Substitutions in an antibody against a PC4 domain protein

The target is the transcriptional coactivator p15 (PC4) C-terminal domain-containing protein from Eubacteriales.

Target sequence: MADFKNKAAKMGGQSFVVDIKCKQNHTWQGNVTWVEQKKTLPFRSALELLKLMDSAMEAMAPEEEKPEDWQ

Starting antibody Fv, numbered sequentially along each chain: VH: EVQLVESGGGVVQPGRSLRLSCAASGFTIGDYYMHWVRQAPGKGPEWVAVIEDETDGTHSADSVKGRFTISRDNSFNTLYLQMNSLGPEDTAVYYCAREPLRSLEGLLLPNADFWGQGTLVTVSS VL: QSVLTQPPSVSGAPGQRVTISCTGSSSNIGSGWGVHWYQQLPGRAPKLLIFDNNRRPSGVPDRFSGSKSGTSASLAITGLQTEDEAYYYCQSTEDNGYTLVFGGGTKVTVL

A model of the two together, with the target as the first chain:
Amino acid sequence: MADFKNKAAKMGGQSFVVDIKCKQNHTWQGNVTWVEQKKTLPFRSALELLKLMDSAMEAMAPEEEKPEDWQ
Amino acid sequence: EVQLVESGGGVVQPGRSLRLSCAASGFTIGDYYMHWVRQAPGKGPEWVAVIEDETDGTHSADSVKGRFTISRDNSFNTLYLQMNSLGPEDTAVYYCAREPLRSLEGLLLPNADFWGQGTLVTVSS
Amino acid sequence: QSVLTQPPSVSGAPGQRVTISCTGSSSNIGSGWGVHWYQQLPGRAPKLLIFDNNRRPSGVPDRFSGSKSGTSASLAITGLQTEDEAYYYCQSTEDNGYTLVFGGGTKVTVL
Repeated sequence: MADFKNKAAKMGGQSFVVDIKCKQNHTWQGNVTWVEQKKTLPFRSALELLKLMDSAMEAMAPEEEKPEDWQ
Repeated sequence: EVQLVESGGGVVQPGRSLRLSCAASGFTIGDYYMHWVRQAPGKGPEWVAVIEDETDGTHSADSVKGRFTISRDNSFNTLYLQMNSLGPEDTAVYYCAREPLRSLEGLLLPNADFWGQGTLVTVSS
Repeated sequence: QSVLTQPPSVSGAPGQRVTISCTGSSSNIGSGWGVHWYQQLPGRAPKLLIFDNNRRPSGVPDRFSGSKSGTSASLAITGLQTEDEAYYYCQSTEDNGYTLVFGGGTKVTVL
């Protein structure tokens, strides 16, 4: 059961660093860094930034699994 | 399967207007950045315009700004290019192209993973 | 004039290796966006060949490879075959993320 405590520590929230290079009327542009995975990608709008962060949260969600021991 | 089918090309006189269509199947066009790219005879491709996913924000090349308008109709799953004040320099095959969805897990995907077959626009006197 | 510079043609015998250079600037190839390559057979639309500098889509033979260094990129074709005779275009994106820029194309001739 040593691994349970380590898995619980890894189930925390995700952190992002957002570097906004340009803010004009309907457009944010810059880079987003997913801190825990050390991945950085550019984004072209505020909506795209949110979608990129959401994709990281989806990647950390438990995979869709069949319930164990169905009847 | 993903398909893009352009239509509406033809021969027109300078100063006239033309509207191109790009019918999409196999995906929901409103979920993707969509591009128009043109290719004049014997030359490389030239970007024309893009419409953003969901927000419908648009951007276009300086060479067509104010004359061309990209749009889409999600109920018909169709992309459009309205071309006004056409000149000989607008003669080309016009392609629509899909930009794949992006994610922080993913690679830097191409800005155009699927292209249609193209539709020819010829502007001549 | 194309934004990205490619040689107008390259040639090789069957089985040989050819390379195609693609030269841009810090605002496009040198940006945070990837470089992509397209193959165009006569009378057809461009087809994605390499994406994200060096990745191959499913169905593209492994004799096609790409690389990027600084503000330049390169496509290599090994084991050259007669069906590889086509035009090849590099594509990058300007800093704004939506302005696509292309090379003028390189005709590959198989001798």

Every structure here is predicted, and every binding outcome is computed from those structures rather than measured.

True or false: alanine in place of VH Tyr33, with isoleucine in place of VH Glu54, costs the antibody some binding? True, the prediction is weaker binding, so the starting design remains the parent sequence. The tyrosine in CDR-H1 rests against the target's Arg44, and the glutamate in CDR-H2 forms a salt bridge with its Lys51. Alanine has no ring and isoleucine no charge, which may explain the loss, but the variant cannot be placed reliably enough to read its contacts.

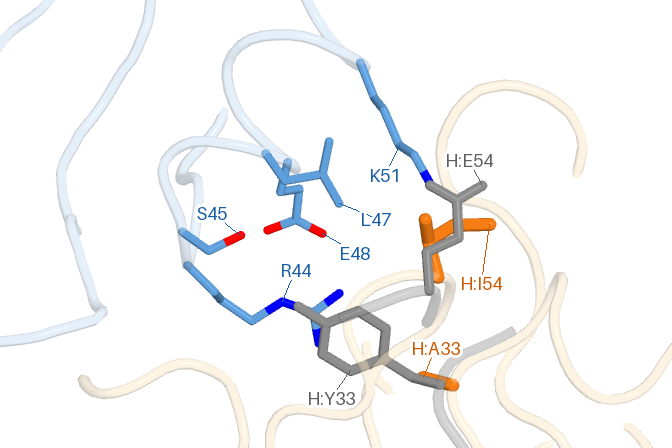
Alanine at VH 33 and isoleucine at VH 54, overlaid on the parent's pose near target Arg44 and Lys51, with old side chains gray, new ones orange and target residues blue. In every panel, a dashed line is a polar contact in that particular model; the text follows the consensus of the predictions, so the two can differ.

Is phenylalanine in place of VL Tyr98, with tryptophan in place of VL Leu100, a neutral change? No, it is predicted to be beneficial, and this variant becomes the parent sequence. The tyrosine in CDR-L3 only grazes the target's Gln29 and Arg44, whereas phenylalanine settles against Arg44. Losing the hydroxyl may let the ring sit more snugly along the arginine. Neither residue at VL 100 keeps in contact with the target, though an indirect contribution is possible.

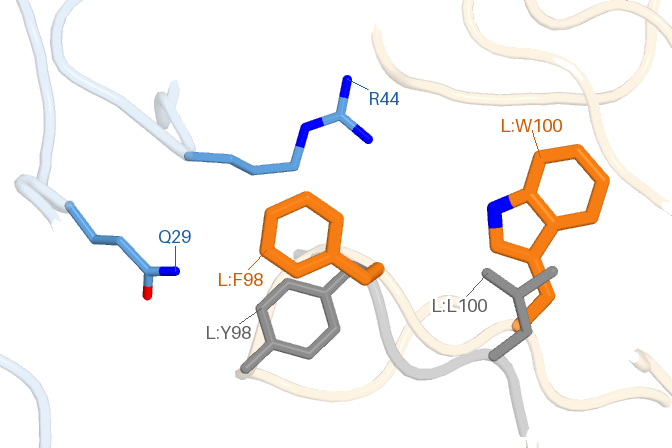
Phenylalanine at VL 98 and tryptophan at VL 100, with target Gln29 and Arg44.

Does the antibody bind worse than the parent sequence with lysine in place of VH Tyr33 and isoleucine in place of VH Glu54? Yes, far worse in the prediction, and the pair is dropped. Again no dependable pose emerges. Both variants give up the ring beside the target's Arg44 and the glutamate's bridge to its Lys51, and lysine may add repulsion from the arginine.

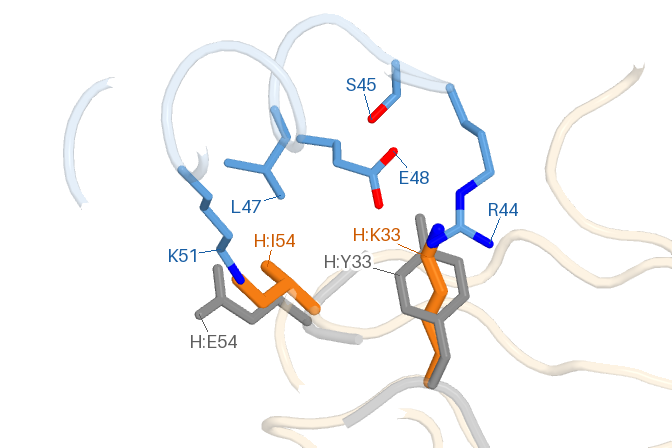
Lysine at VH 33 and isoleucine at VH 54, overlaid on the parent's pose near target Arg44 and Lys51.

True or false: leucine in place of both VH Gly106 and VH Ala112 weakens binding? False, predicted binding improves, and both leucines join the parent sequence. Neither CDR-H3 position touches the target consistently, before or after. VH Leu104 even loses contact with the target's Val32, and VL Gly97 loses its backbone hydrogen bond to the target's Arg44. The contacts do not explain the gain; the larger side chains might steady the loop.

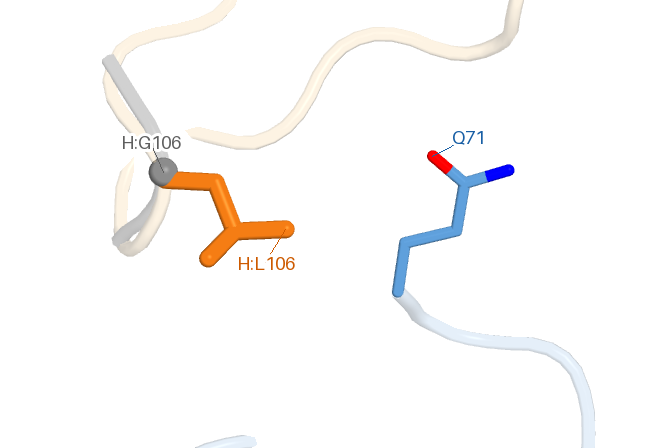
Leucine at VH 106, with target Gln71.

Is binding indifferent to proline in place of VH Leu106 and methionine in place of VH Leu107? No, the pair is predicted to be detrimental and is set aside. Position 106 still has no lasting target contact, and methionine lies against the target's Lys39 and Leu41 as leucine does. Nearby, VH Glu105 trades its backbone hydrogen bond with that lysine for a salt bridge. Proline may bend the loop unfavorably, or methionine may fit less well.

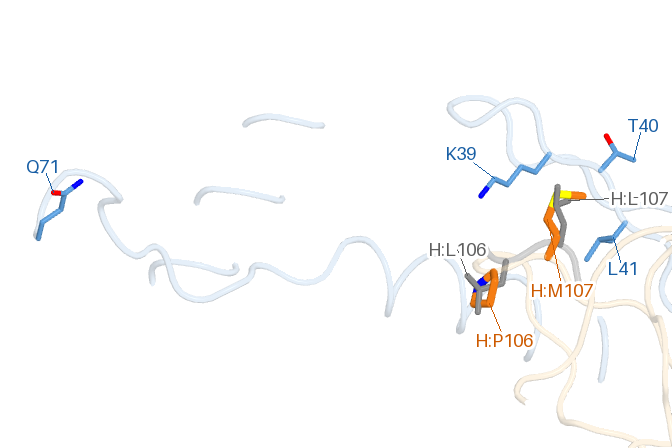
Proline at VH 106 and methionine at VH 107, with target Lys39, Thr40, Leu41 and Gln71.

Is the antibody a poorer binder with asparagine in place of VH Arg102 and phenylalanine in place of VL Asn96? Yes, it is expected to bind worse, and the parent sequence stands. The arginine in CDR-H3 forms a salt bridge with the target's Glu48, hydrogen bonds to its Pro42 backbone, and lies along its Glu48 and Leu52, despite the like charge of its Arg44 nearby. Asparagine still touches that leucine and hydrogen bonds to the glutamate, but loses the salt bridge and the backbone bond.

VL 96 goes from brushing the target's Gln29 to resting on its Lys21, Cys22 and Gln29, and other binder residues reach its Gln24 and Asn25. These peripheral additions apparently cannot make up for the arginine.

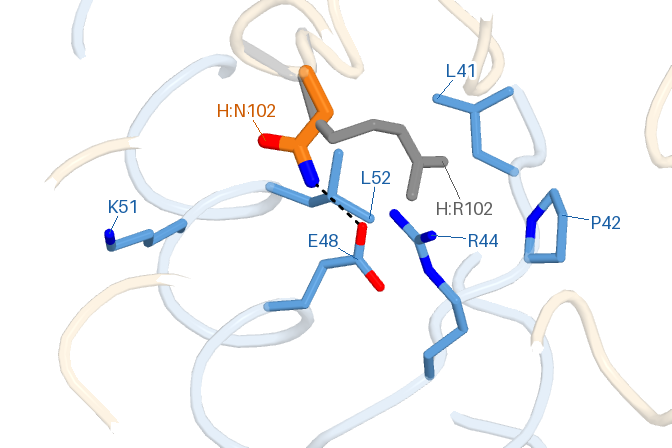
Asparagine at VH 102, with target Pro42, Arg44, Glu48 and Leu52.

True or false: leucine in place of VH Arg102, with glycine in place of VH Leu107, sacrifices binding? True, the model predicts a loss, so neither is kept. Leucine at 102 still meets the target's Glu48 and Leu52 but cannot supply the arginine's polar bonds. Glycine gives up the target's Lys39 and hardly reaches its Leu41, and VH Leu104 also leaves that lysine. Either substitution could be responsible.

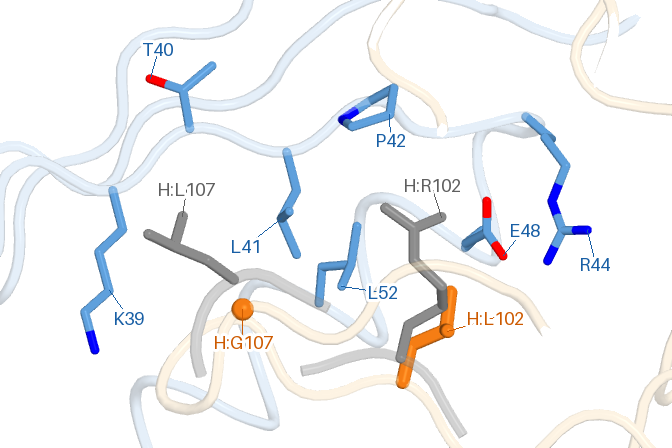
Leucine at VH 102 and glycine at VH 107, with target Lys39, Leu41, Glu48 and Leu52.

Is methionine in place of VH Asp53, with leucine in place of VH Glu99, neutral for binding? No, the predicted harm is large, and the pair is discarded. The aspartate forms a salt bridge with the target's Lys51, and the glutamate with its Arg44. Methionine lies against the target's Glu48 and Lys51, while leucine scarcely reaches Arg44. Nonpolar contact seems a poor exchange for charge pairing, even though VH Glu99 sits near the like charge of the target's Glu48.

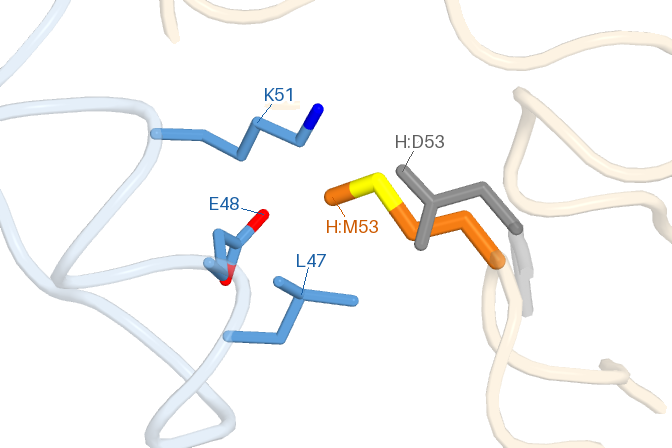
Methionine at VH 53, with target Leu47, Glu48 and Lys51.

Does binding fall below that of the parent sequence with tyrosine in place of both VH Arg102 and VL Phe98? Yes, predicted binding falls a long way, and neither is adopted. Tyrosine at VH 102 rests on the target's Glu48, Lys51 and Leu52, without the salt bridge or the bond to its Pro42 backbone. The restored VL tyrosine stays against the target's Arg44 and adds a hydrogen bond to its backbone. Losing the binder's arginine is the common thread with the asparagine and leucine variants, though the VL reversal may also contribute.

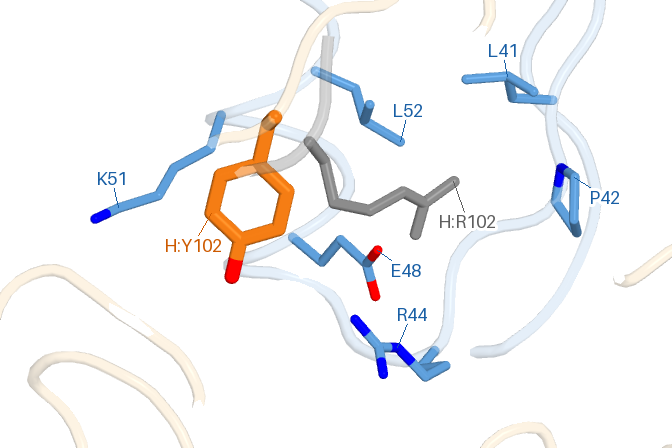
Tyrosine at VH 102, with target Pro42, Glu48, Lys51 and Leu52.

True or false: glutamine in place of VH Asp53, with glutamate in place of VL Phe98, costs binding? False, predicted binding stays about the same, and the parent sequence is retained. Glutamine touches the target's Lys51 without a salt bridge, and the glutamate hydrogen bonds to its Gln29 instead of lying on its Arg44. Unless the effects cancel, neither original contact is essential. This points to VH Glu99 as the likelier source of the large loss when it and VH Asp53 are replaced together.

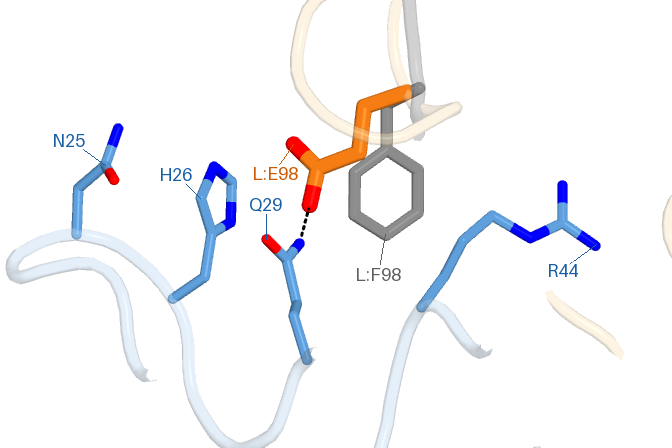
Glutamate at VL 98, with target Asn25, His26, Gln29 and Arg44.

Is it neutral to put proline in place of VH Leu107 and arginine in place of VH Leu108? No, the computed effect is detrimental, and both leucines stay. Proline keeps the contacts with the target's Lys39 and Leu41, and position 108 only skims Leu41 either way. With contacts unchanged, the cause is unclear; a constrained backbone or a positive charge near the target's lysine are possibilities.

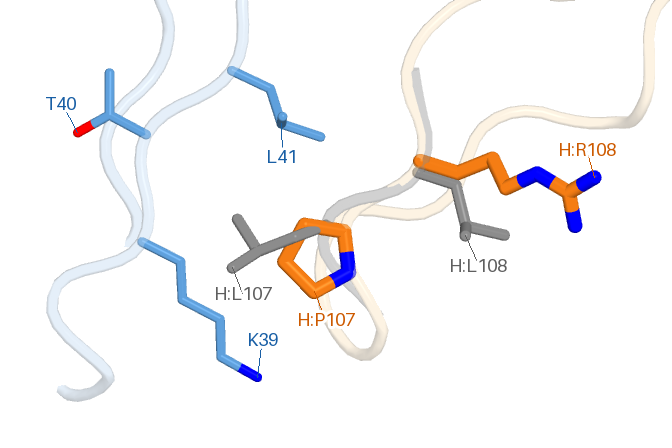
Proline at VH 107 and arginine at VH 108, with target Lys39, Thr40 and Leu41.

Does the antibody bind less well with valine in place of VH Leu104 and methionine in place of VH Leu107? Yes, the prediction is worse, and the parent sequence is unchanged. VH Leu104 nestles among the target's Phe16, Trp34, Lys39, Leu41 and Leu52, with a backbone hydrogen bond to its Ser55. Valine keeps that bond and picks up the target's Ala56, but loses its Phe16 and Lys39, so it may be too short to fill this largely hydrophobic site. Methionine again preserves the contacts at 107, but it appears in both this and an earlier weaker variant and may share the blame.

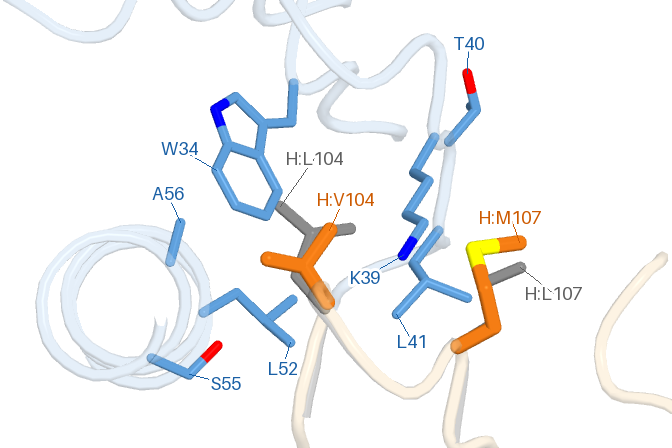
Valine at VH 104 and methionine at VH 107, with target Trp34, Lys39, Leu41, Leu52 and Ala56.

True or false: aspartate in place of VH Leu107, with valine in place of VH Leu108, reduces binding? True, a reduction is predicted, and neither is carried forward. Aspartate forms no salt bridge with the target's Lys39; it loses that contact and only grazes its Leu41. Valine is as marginal to the interface as the leucine it replaces. This strand of the target seems to want a nonpolar surface at VH 107 more than an opposite charge.

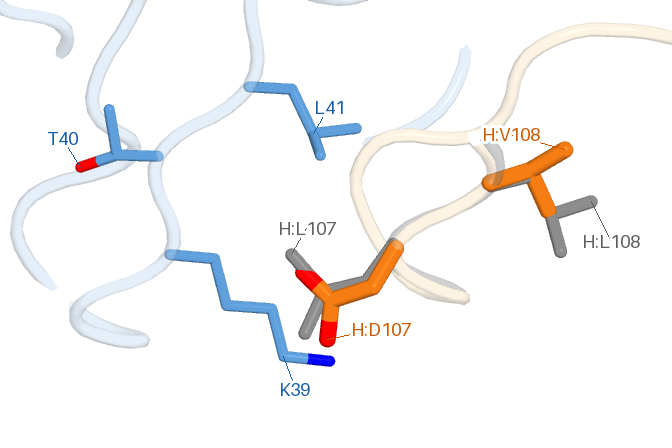
Aspartate at VH 107 and valine at VH 108, with target Lys39, Thr40 and Leu41.

Is leucine in place of VH Ser103, with methionine in place of VH Leu108, a neutral change? Yes, about neutral in the prediction, so the parent sequence stays. The serine lightly touches the target's Leu41, Leu52 and Ser55, and leucine brushes just Leu41 and Ser55. Methionine likewise only skims Leu41. Elsewhere, VH His59 gains a hydrogen bond to the target's Asn25 while VH Leu104 loses its contact with the target's Lys39. Such slight involvement may explain the tolerance of both positions.

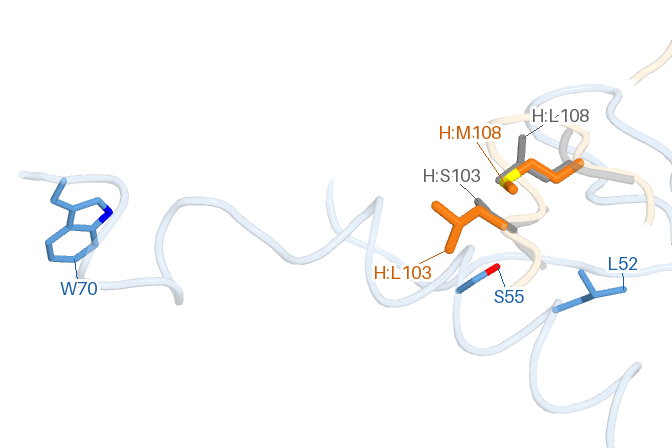
Leucine at VH 103 and methionine at VH 108, with target Leu52, Ser55 and Trp70.

Is binding worse with arginine in place of VH Glu99 and isoleucine in place of VH Leu108? Yes, it is predicted to be much worse, and the variant is rejected. The salt bridge to the target's Arg44 disappears, the new arginine finds no stable partner, and VH Pro110 and VL Phe98 both lose their hold on Arg44. Isoleucine keeps the same faint touch on the target's Leu41, so the charge reversal is the more plausible cause.

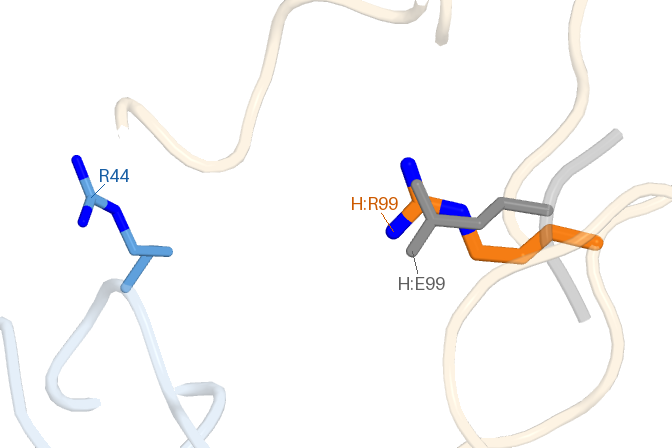
Arginine at VH 99, with target Arg44.

True or false: glycine in place of VH Ser103, with proline in place of VH Glu105, costs binding? True, the predicted loss is large, and the parent sequence holds. The glutamate lies against the target's Trp34 and Ala59 and bonds through its own backbone to the target's Lys39. Proline, which has no backbone NH, loses all this and only brushes the target's Glu68. Glycine gains a backbone hydrogen bond to the target's Ser55, but the pose shifts and VH Leu104 leaves the target's Phe16, Lys39 and Leu41. Altered backbone geometry probably unseats the loop tip.

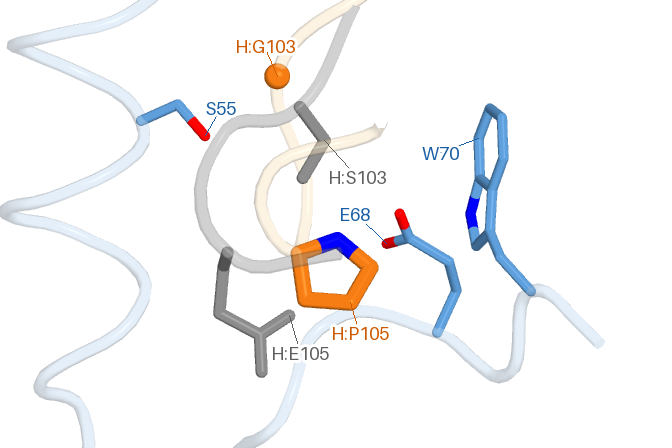
Glycine at VH 103 and proline at VH 105, with the parent overlaid on the new pose near target Ser55, Glu68 and Trp70.

Is proline in place of VH Ser103, with glycine in place of VH Leu107, neutral for binding? No, it is predicted to be strongly detrimental and is not kept. Proline retains only a faint touch on the target's Ser55, and glycine on its Leu41. VH Arg102 no longer lies along the target's Glu48 and Leu52, and VH Leu104 parts from its Lys39. Since leucine is tolerated at 103, proline may be distorting the backbone between these important neighbors, on top of the side chain lost at 107.

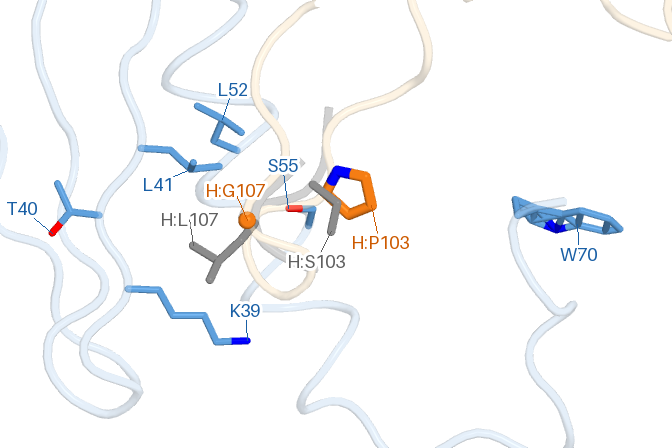
Proline at VH 103 and glycine at VH 107, with target Lys39, Leu41, Leu52 and Ser55.

The best design overall comes from the fourth round and carries VL Phe98, VL Trp100, VH Leu106 and VH Leu112. It is predicted to bind far better than the starting antibody, with moderate confidence in the modelled interface.

Final sequence: VH: EVQLVESGGGVVQPGRSLRLSCAASGFTIGDYYMHWVRQAPGKGPEWVAVIEDETDGTHSADSVKGRFTISRDNSFNTLYLQMNSLGPEDTAVYYCAREPLRSLELLLLPNLDFWGQGTLVTVSS VL: QSVLTQPPSVSGAPGQRVTISCTGSSSNIGSGWGVHWYQQLPGRAPKLLIFDNNRRPSGVPDRFSGSKSGTSASLAITGLQTEDEAYYYCQSTEDNGFTWVFGGGTKVTVL

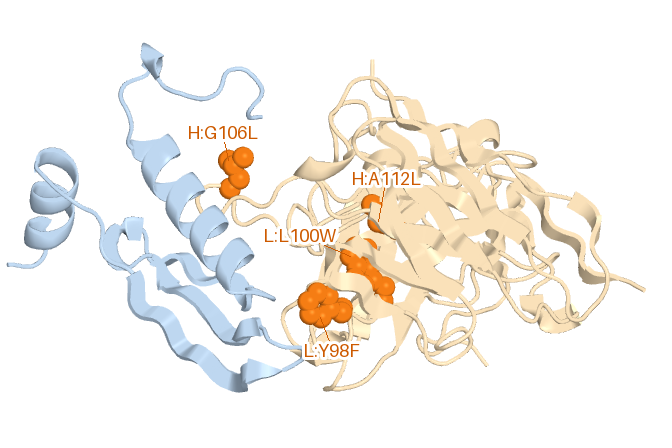
The final complex, with the target pale blue, the antibody pale orange and side chains that differ from the start as orange spheres.

Because every round pairs substitutions, preferences at single positions remain inferences. The predictions favor surrounding the target's Arg44 with an acid at VH 99 and rings from VH Tyr33, VH Pro110, VL Trp33 and VL Phe98, the last apparently replaceable. On the target's helix, they favor arginine at VH 102 against Glu48 and an acid facing Lys51, where VH Glu54 may matter more than VH Asp53.

For the target's hydrophobic patch around Phe16, Trp34, Leu41 and Leu52, the predictions favor leucine at VH 104 and 107, with VH Glu105 and Leu109 alongside. They also favor the leucine pair at VH 106 and 112, though neither makes lasting target contact. They count against positive charges facing the target's Arg44, shorter side chains at that patch, proline or glycine from VH 103 through 107, and trading the salt bridges of VH Glu99 and Arg102 for nonpolar contact.